Designing a minibinder against the ferric uptake regulation protein

The target is the ferric uptake regulation protein from Hyphomicrobiales, a member of a family of metal-sensing bacterial gene regulators. The site is mostly helical, with neighboring strands and loops, and mixes nonpolar and charged side chains.

Target sequence: MAAPHDHDHTHHDRADCSCAGRDLQLTPGRKQVLDILEAADGPLGAYELIDRMSALTGKRVAPVTIYRALDYLTENGLVHRLASRNTFLACNHHHRRHDPVVFLICDMCGSVREATSDAVKQDLSKIAAEAGFTLRSEVIELGGRCAKCT

Starting binder, 63 residues: GSERELFRIFYRILREKFGFIDEEDARRFFEDFKEEVPEVTRESVERYLRRLFGGDDDFDDAQ

This is the structural model for those sequences.
């Protein structure tokens, strides 16, 4: 039963995670970007990534290289872009492929929680159907305050 | 042309390649480019971006 976030986490087996089901070939540079995002305490901007990559590799990293990696990782669902902040975060392995993803973004500290909900998915589908609109995967960004900043 | 006109060209090419780049990041990218070339001209803008977009994935195993 019955809590939506418990259903999303509790009823998925390990094979149902969208990120775990991807067999993508990651170049060393793409893997390095993903590793930095996975280790970060929150989403990072492209220039924050450039700075961190340059420090780790000991050589200047061209910005276009980071933008290419982000483009690839985002298109393949390994990274999500937060458009309201123009920042990026690694995919949370707790959501199904093609589910709308809800990001709860703290206006004070910038922390981000990623969530999905069957109820939200159903209501979005209803809205799209009533408009005759074909829906793709969607990202929903909601601003507010996290528990630590309340 | 003027540096403002050159930035406009630089930004347009960047957005054609990376639709998510915003103007703030593009200006920072342009400042980095300016530090890497001896002269800021239309030629150096196009050469710089052609070199970076021309299939050079510095992080690929197939370097």
């Amino acid at each position: 039963m019955a809590a939506p976030h418990d259903h999303d986490h509790t009823h998925h087996d390990r094979a149902d995670c969208s990120c775990a089901g991807r067999d993508l070939q990651l170049t060393p540079g793409r893997k390095q970007v993903l590793d930095i995002l996975e280790a970060a305490d929150g989403p990072l901007g492209a220039y924050e990534l450039i700075d961190r990559m340059s420090a780790l590799t000991g050589k200047r990293v061209a910005p276009v290289t980071i933008y290419r990696a982000l483009d690839y990782l985002t298109e393949n669902g390994l990274v999500h872009r937060l458009a309201s902040r123009n920042t990026f975060l690694a995919c949370n392995h707790h959501h199904r492929r093609h589910d709308p993803v809800v990001f709860l973004i703290c206006d004070m500290c910038g922390s981000v929680r990623e969530a999905t909900s069957d109820a939200v998915k159903q209501d979005l589908s209803k809205i799209a159907a009533e408009a005759g609109f074909t829906l793709r995967s969607e990202v929903i960004e909601l601003g507010g305050r996290c528990a630590k900043c309340t | 042309g003027s540096e403002r006109e050159l930035f406009r060209i630089f930004y347009r090419i960047l957005r054609e390649k990376f639709g998510f780049i915003d103007e703030e990041d593009a200006r920072r990218f342009f400042e980095d480019f300016k530090e890497e070339v001896p002269e800021v001209t239309r030629e150096s803008v196009e050469r710089y971006l052609r070199r970076l977009f021309g299939g050079d994935d510095d992080f690929d195993d197939a370097q």

All structures and outcomes here are computed rather than measured, with each effect on binding inferred from a model of the complex. Each mutant is compared with the parent, the best design so far, and its swaps are carried forward only if it becomes the new parent.

1. What does F20L do in a binder loop, where Phe20 has no assignable contacts because the parent cannot be reliably placed on the target? Prediction: The effect is neutral. Placement stays uncertain with the smaller leucine.

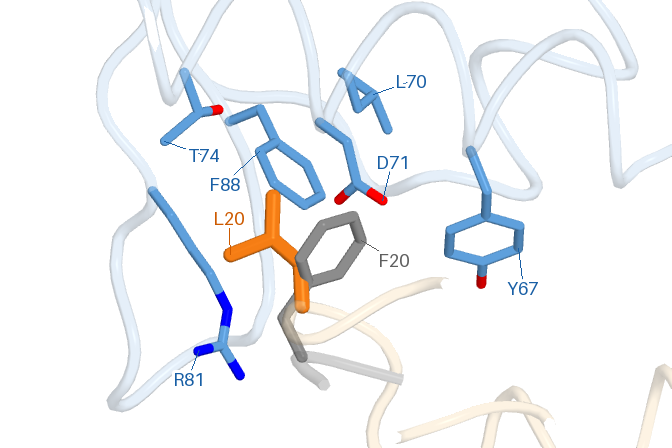
F20L is shown with the old side chain gray, the new one orange and target residues, including Tyr67, Leu70 and Phe88, blue. Dashes in these pictures mark polar contacts in a single prediction; some don't hold up in repeat predictions, and the text doesn't count them.

2. What follows from D32S in binder helix 2 and D58S in a loop, which remove two acids with unknown partners? Prediction: The mutant performs much like the parent. Ser32 grazes target Pro63, while Ser58 finds no lasting contact.

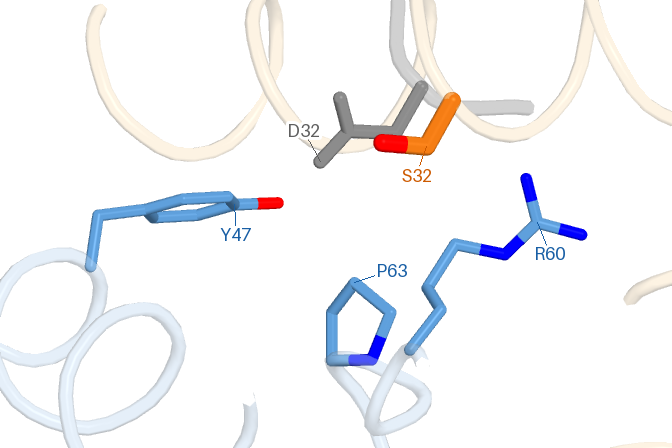
D32S is shown with target Tyr47, Arg60 and Pro63.

3. How do D25E in helix 2 and G54Y in helix 3 fare, with neither old residue reliably placed? Prediction: Little changes overall. Glu25 rests against target Tyr47 and hydrogen-bonds to Tyr67 and Asn86, and Tyr54 brushes target Arg68, but these contacts bring no clear advantage.

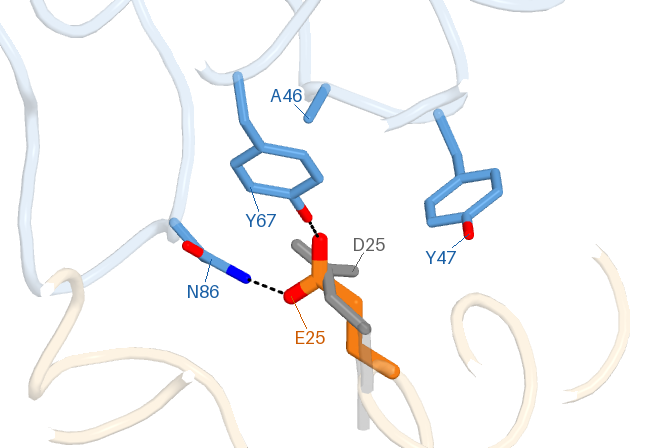
D25E is shown with target Ala46, Tyr47, Tyr67 and Asn86.

4. What about E36D, which shortens a helix 2 acid whose contacts are undetermined? Prediction: It ties with the parent. Asp36 keeps the charge and makes no consistent contact with the target.

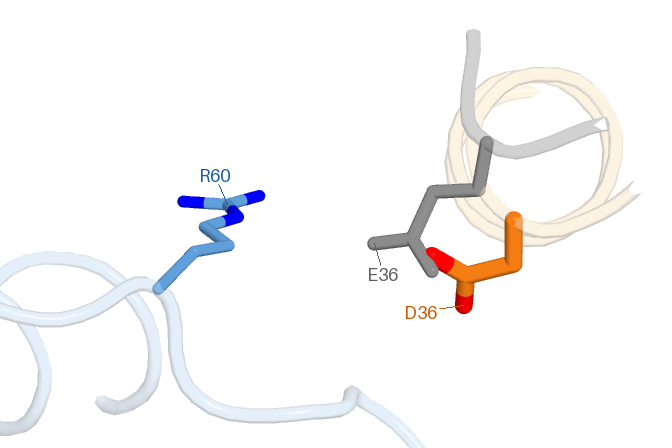
E36D is shown with target Arg60.

5. What happens with Y48W, which enlarges a helix 3 aromatic with no established partner? Prediction: There is no appreciable effect, and the binder's placement remains unresolved.

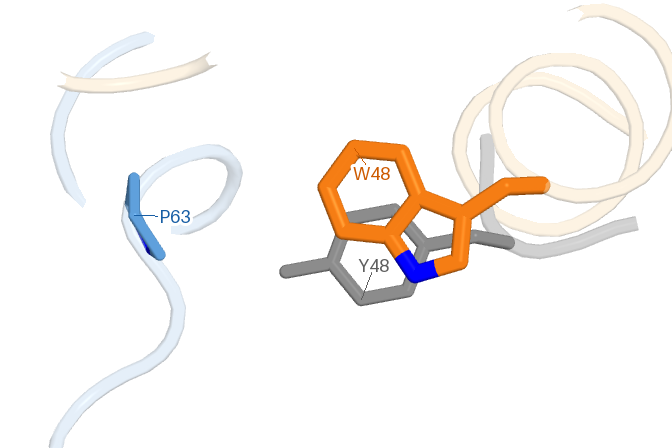
Y48W is shown with target Pro63.

6. What comes of D22Q and D60S, which neutralize two loop acids whose contacts are also unknown? Prediction: The pair is neutral in silico. The models still settle on no dependable arrangement.

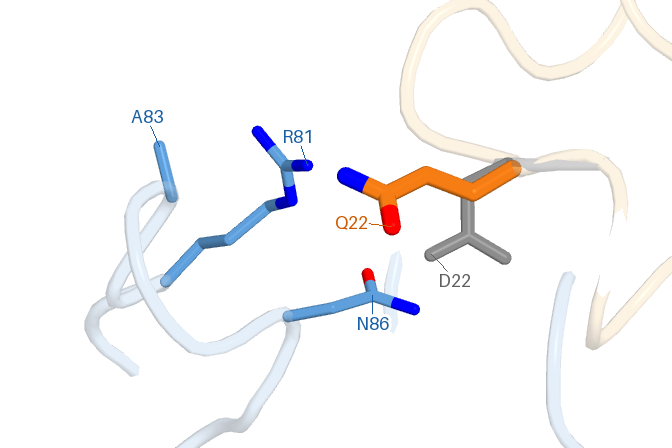
D22Q is shown with target Arg81, Ala83 and Asn86.

7. How does F20W fare, replacing the loop phenylalanine that has no defined contacts? Prediction: The mutant outperforms the parent in silico and takes its place. Trp20 nestles against target Ala46, Tyr67, Leu70, Arg81 and Phe88, and hydrogen-bonds to Asp71 and, through a backbone contact, Asn86. Its indole probably suits this patch by combining a broad nonpolar face with an NH donor, which phenylalanine and leucine side chains lack.

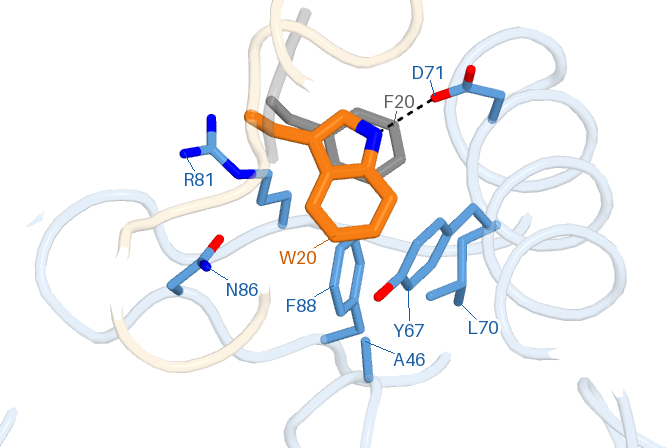
F20W is shown with target residues including Tyr67, Leu70, Asp71 and Phe88.

8. What does F53Y do in helix 3, where Phe53 lies against target Val64? Prediction: The mutant is level with the parent. Tyr53 has no persistent target contact, which suggests that this packing matters little in this parent.

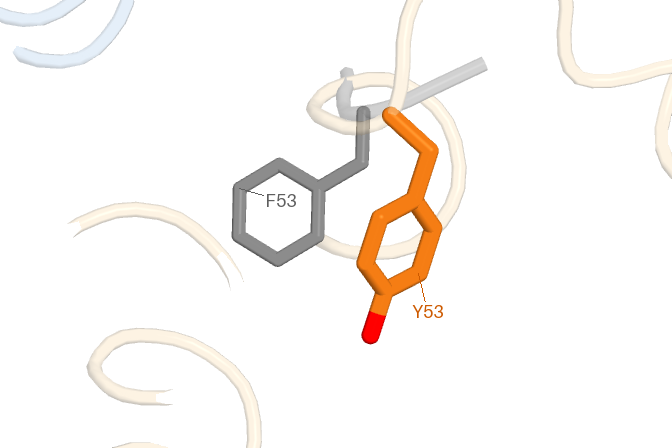
F53Y is shown with the old binder laid onto the new pose and no target residue close enough to draw.

9. What follows from W20V, given that Trp20 touches the target patch around Leu70 and Phe88 and bonds to Asp71? Prediction: The predicted effect is negative. The binder can no longer be placed with confidence, probably because valine is too small to span the patch and its side chain cannot hydrogen-bond.

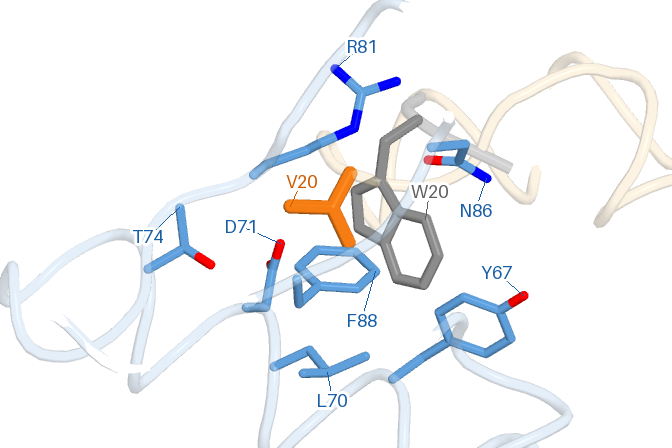
W20V is shown with target residues including Leu70, Asp71 and Phe88.

10. What about L52A in helix 3, where Leu52 contacts target Val64 and has a backbone hydrogen bond to Arg68? Prediction: The mutant outperforms the parent in silico by a wide margin and replaces it. Ala52 still touches Val64, though the bond to Arg68 is absent from this model. A small, helix-favoring residue may ease the fit, but the contacts do not explain so large a gain.

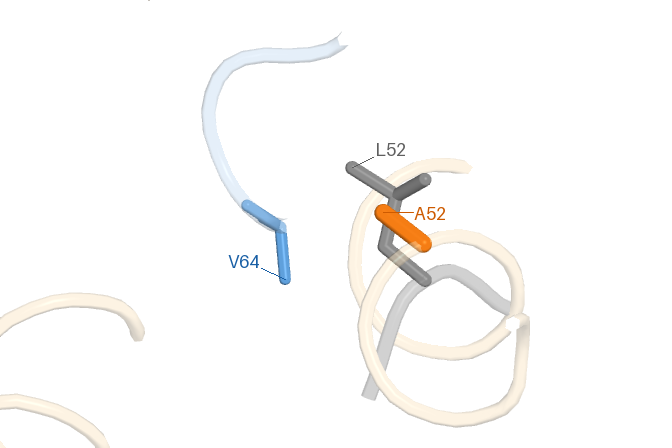
L52A is shown with target Val64.

11. How do F29L in helix 2 and D56E in a loop fare, when Phe29 meets target Tyr47, Pro63, Val64 and Tyr67, and Asp56 only skims Arg68? Prediction: The predicted effect is strongly negative. Leu29 keeps a backbone bond to Tyr47 but packs against only Pro63 and Tyr67, and Glu56 has no stable partner. Binder Asp32 gains contact with Pro63, while binder Arg28 loses its salt bridge to target Asp51. Reduced aromatic coverage is a plausible cause, though neither swap is tested alone.

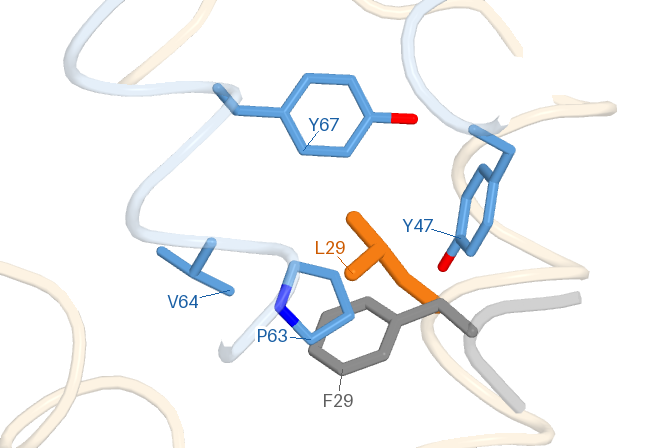
F29L is shown with target Tyr47, Pro63, Val64 and Tyr67.

12. What does D25M do in helix 2, where Asp25 sits against target Tyr47? Prediction: It underperforms in silico. Met25 leans on target Tyr67 instead, and binder Trp20, Arg28 and Phe29 lose their Ala46 packing, Asp51 salt bridge and Tyr47 packing, respectively. The longer side chain may unsettle its neighbors.

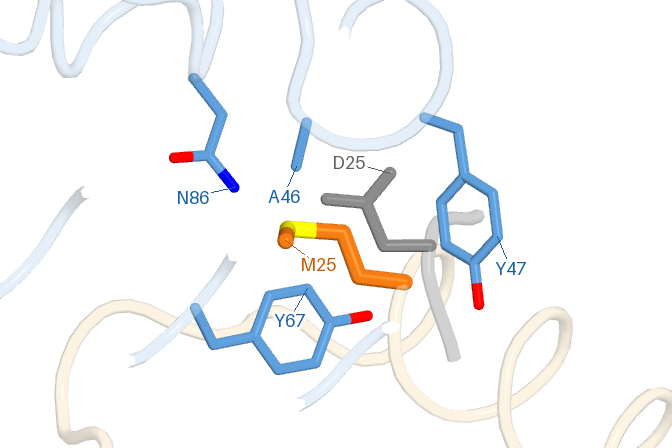
D25M is shown with target Ala46, Tyr47, Tyr67 and Asn86.

13. What comes of K17R and F29W, when Lys17 in helix 1 has no regular partner and Phe29 covers target Tyr47, Pro63, Val64 and Tyr67? Prediction: The predicted effect is positive, and both swaps enter the parent. Arg17 forms a salt bridge with target Asp71, despite lying near the like-charged Arg68. Trp29 keeps the phenylalanine's contacts, and binder Asp25 gains a hydrogen bond to Tyr67. The new charge pair, the broader ring or both could be responsible.

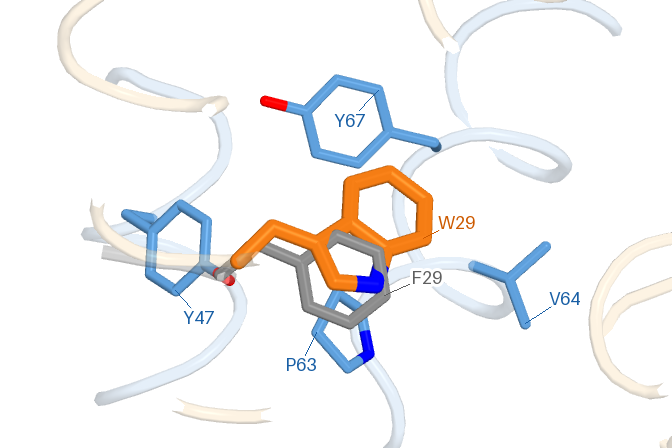
F29W is shown with target Tyr47, Pro63, Val64 and Tyr67.

14. What happens with R17I and D22E, where Arg17 pairs with target Asp71 and loop residue Asp22 hydrogen-bonds to target Asn86? Prediction: This mutant underperforms badly in silico and has no reliable placement. Isoleucine cannot form a salt bridge and glutamate may overreach Asn86, but their effects cannot be separated.

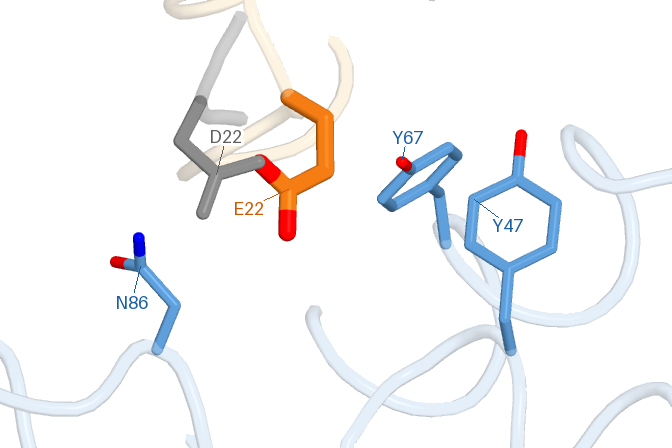
D22E is shown with target Tyr47, Tyr67 and Asn86.

15. How does W20I fare, putting a branched side chain where the indole spans target Ala46, Tyr67, Leu70, Arg81 and Phe88? Prediction: The swap has a negative predicted effect. Ile20 retains most of that packing but loses Ala46 and the hydrogen bonds to Asp71 and Asn86. Binder Arg28 also loses its salt bridge, and Trp29 its packing against target Tyr47. Nonpolar contact alone seems unable to replace tryptophan.

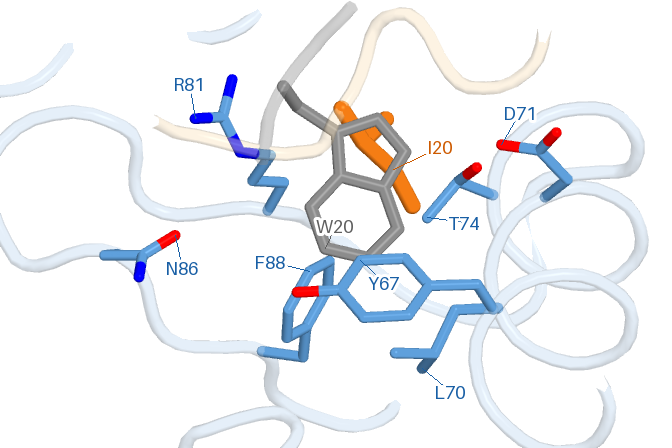
W20I is shown with target residues including Tyr67, Leu70, Arg81 and Phe88.

16. What does D25E do alone, now that Asp25 touches target Tyr47 and hydrogen-bonds to Tyr67? Prediction: In silico, it underperforms the parent. Glu25 bonds to Tyr67 and Asn86 but leaves Tyr47, while binder Asp22 loses Asn86 and binder Phe18 loses target Val64. The longer acid may compete with Asp22, a cost perhaps hidden in mutant 3, whose parent had no settled interface.

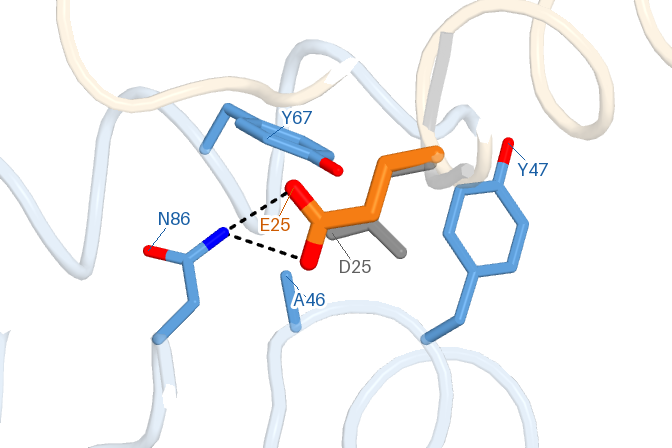
D25E is shown with target Ala46, Tyr47, Tyr67 and Asn86.

17. What about D32Q in helix 2, where Asp32 hydrogen-bonds to target Tyr47 and forms a salt bridge with Arg60? Prediction: The result is essentially unchanged. Gln32 hydrogen-bonds to both, although binder Trp29 stops packing against Tyr47. A neutral polar group appears sufficient here.

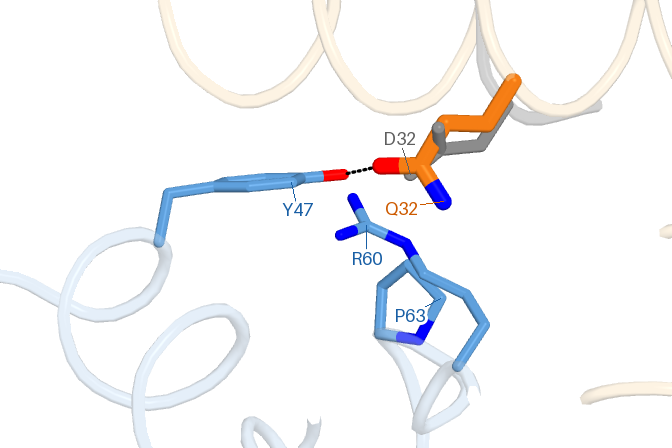
D32Q is shown with target Tyr47, Arg60 and Pro63.

18. What follows from the loop swaps F18L and I21V, when Phe18 lies against target Val64, Tyr67, Arg68 and Asp71, and Ile21 against Tyr67? Prediction: The predicted effect is large and negative. Val21 keeps Tyr67, but Leu18 reaches only Tyr67 and Asp71. Binder Arg17 loses its salt bridge and its proximity to Arg68, and Trp20 loses target Ala46. Smaller side chains may support the loop less well, though neither swap can be singled out.

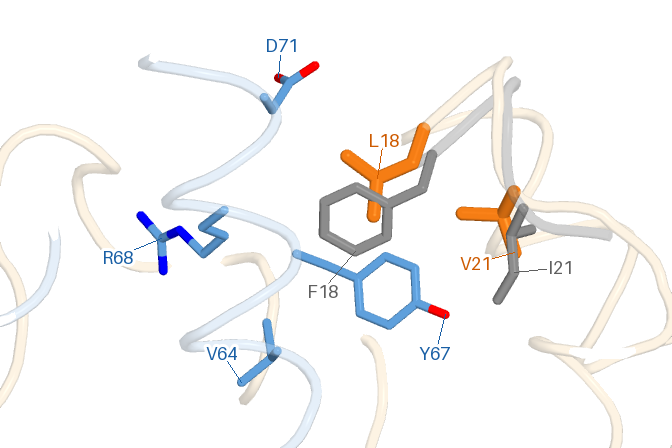
F18L and I21V are shown with target Val64, Tyr67, Arg68 and Asp71.

The best design overall is mutant 13, carrying K17R, F20W, F29W and L52A. It far outperforms the start in silico, and its interface is predicted with confidence.

Final sequence: GSERELFRIFYRILRERFGWIDEEDARRWFEDFKEEVPEVTRESVERYLRRAFGGDDDFDDAQ

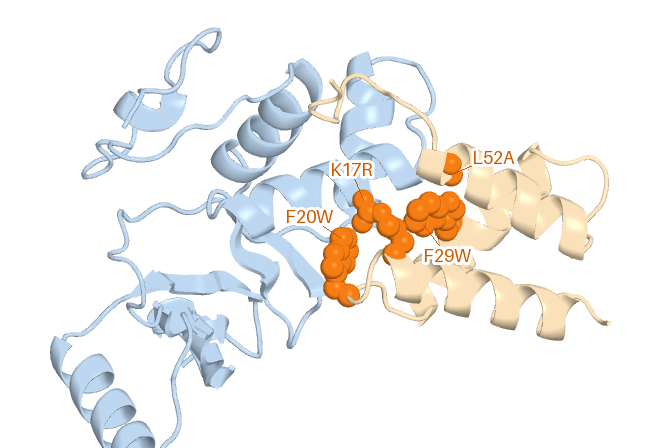
The final complex is shown with the target pale blue, the binder pale orange and side chains that differ from the start as orange spheres.

What does this target want from a binder? The predictions favor tryptophan at binder position 20, covering the target patch around Leu70 and Phe88 while hydrogen-bonding to Asp71. They also favor a small alanine at 52, beside target Val64, and a short aspartate at 25, against Tyr47 and Tyr67. Position 32 accepts aspartate or glutamine opposite target Arg60.

Paired swaps give more tentative support to aromatics at 18 and 29, arginine at 17, isoleucine at 21 and aspartate at 22. In the final model, binder Arg28 also pairs with target Asp51, and binder Phe59 rests on Gly29, Met53, Thr65 and Ile66, though neither position is varied. The predictions argue against smaller aliphatic residues at 20, longer side chains at 25 and, less certainly, trading the rings at 18 and 29 for leucine.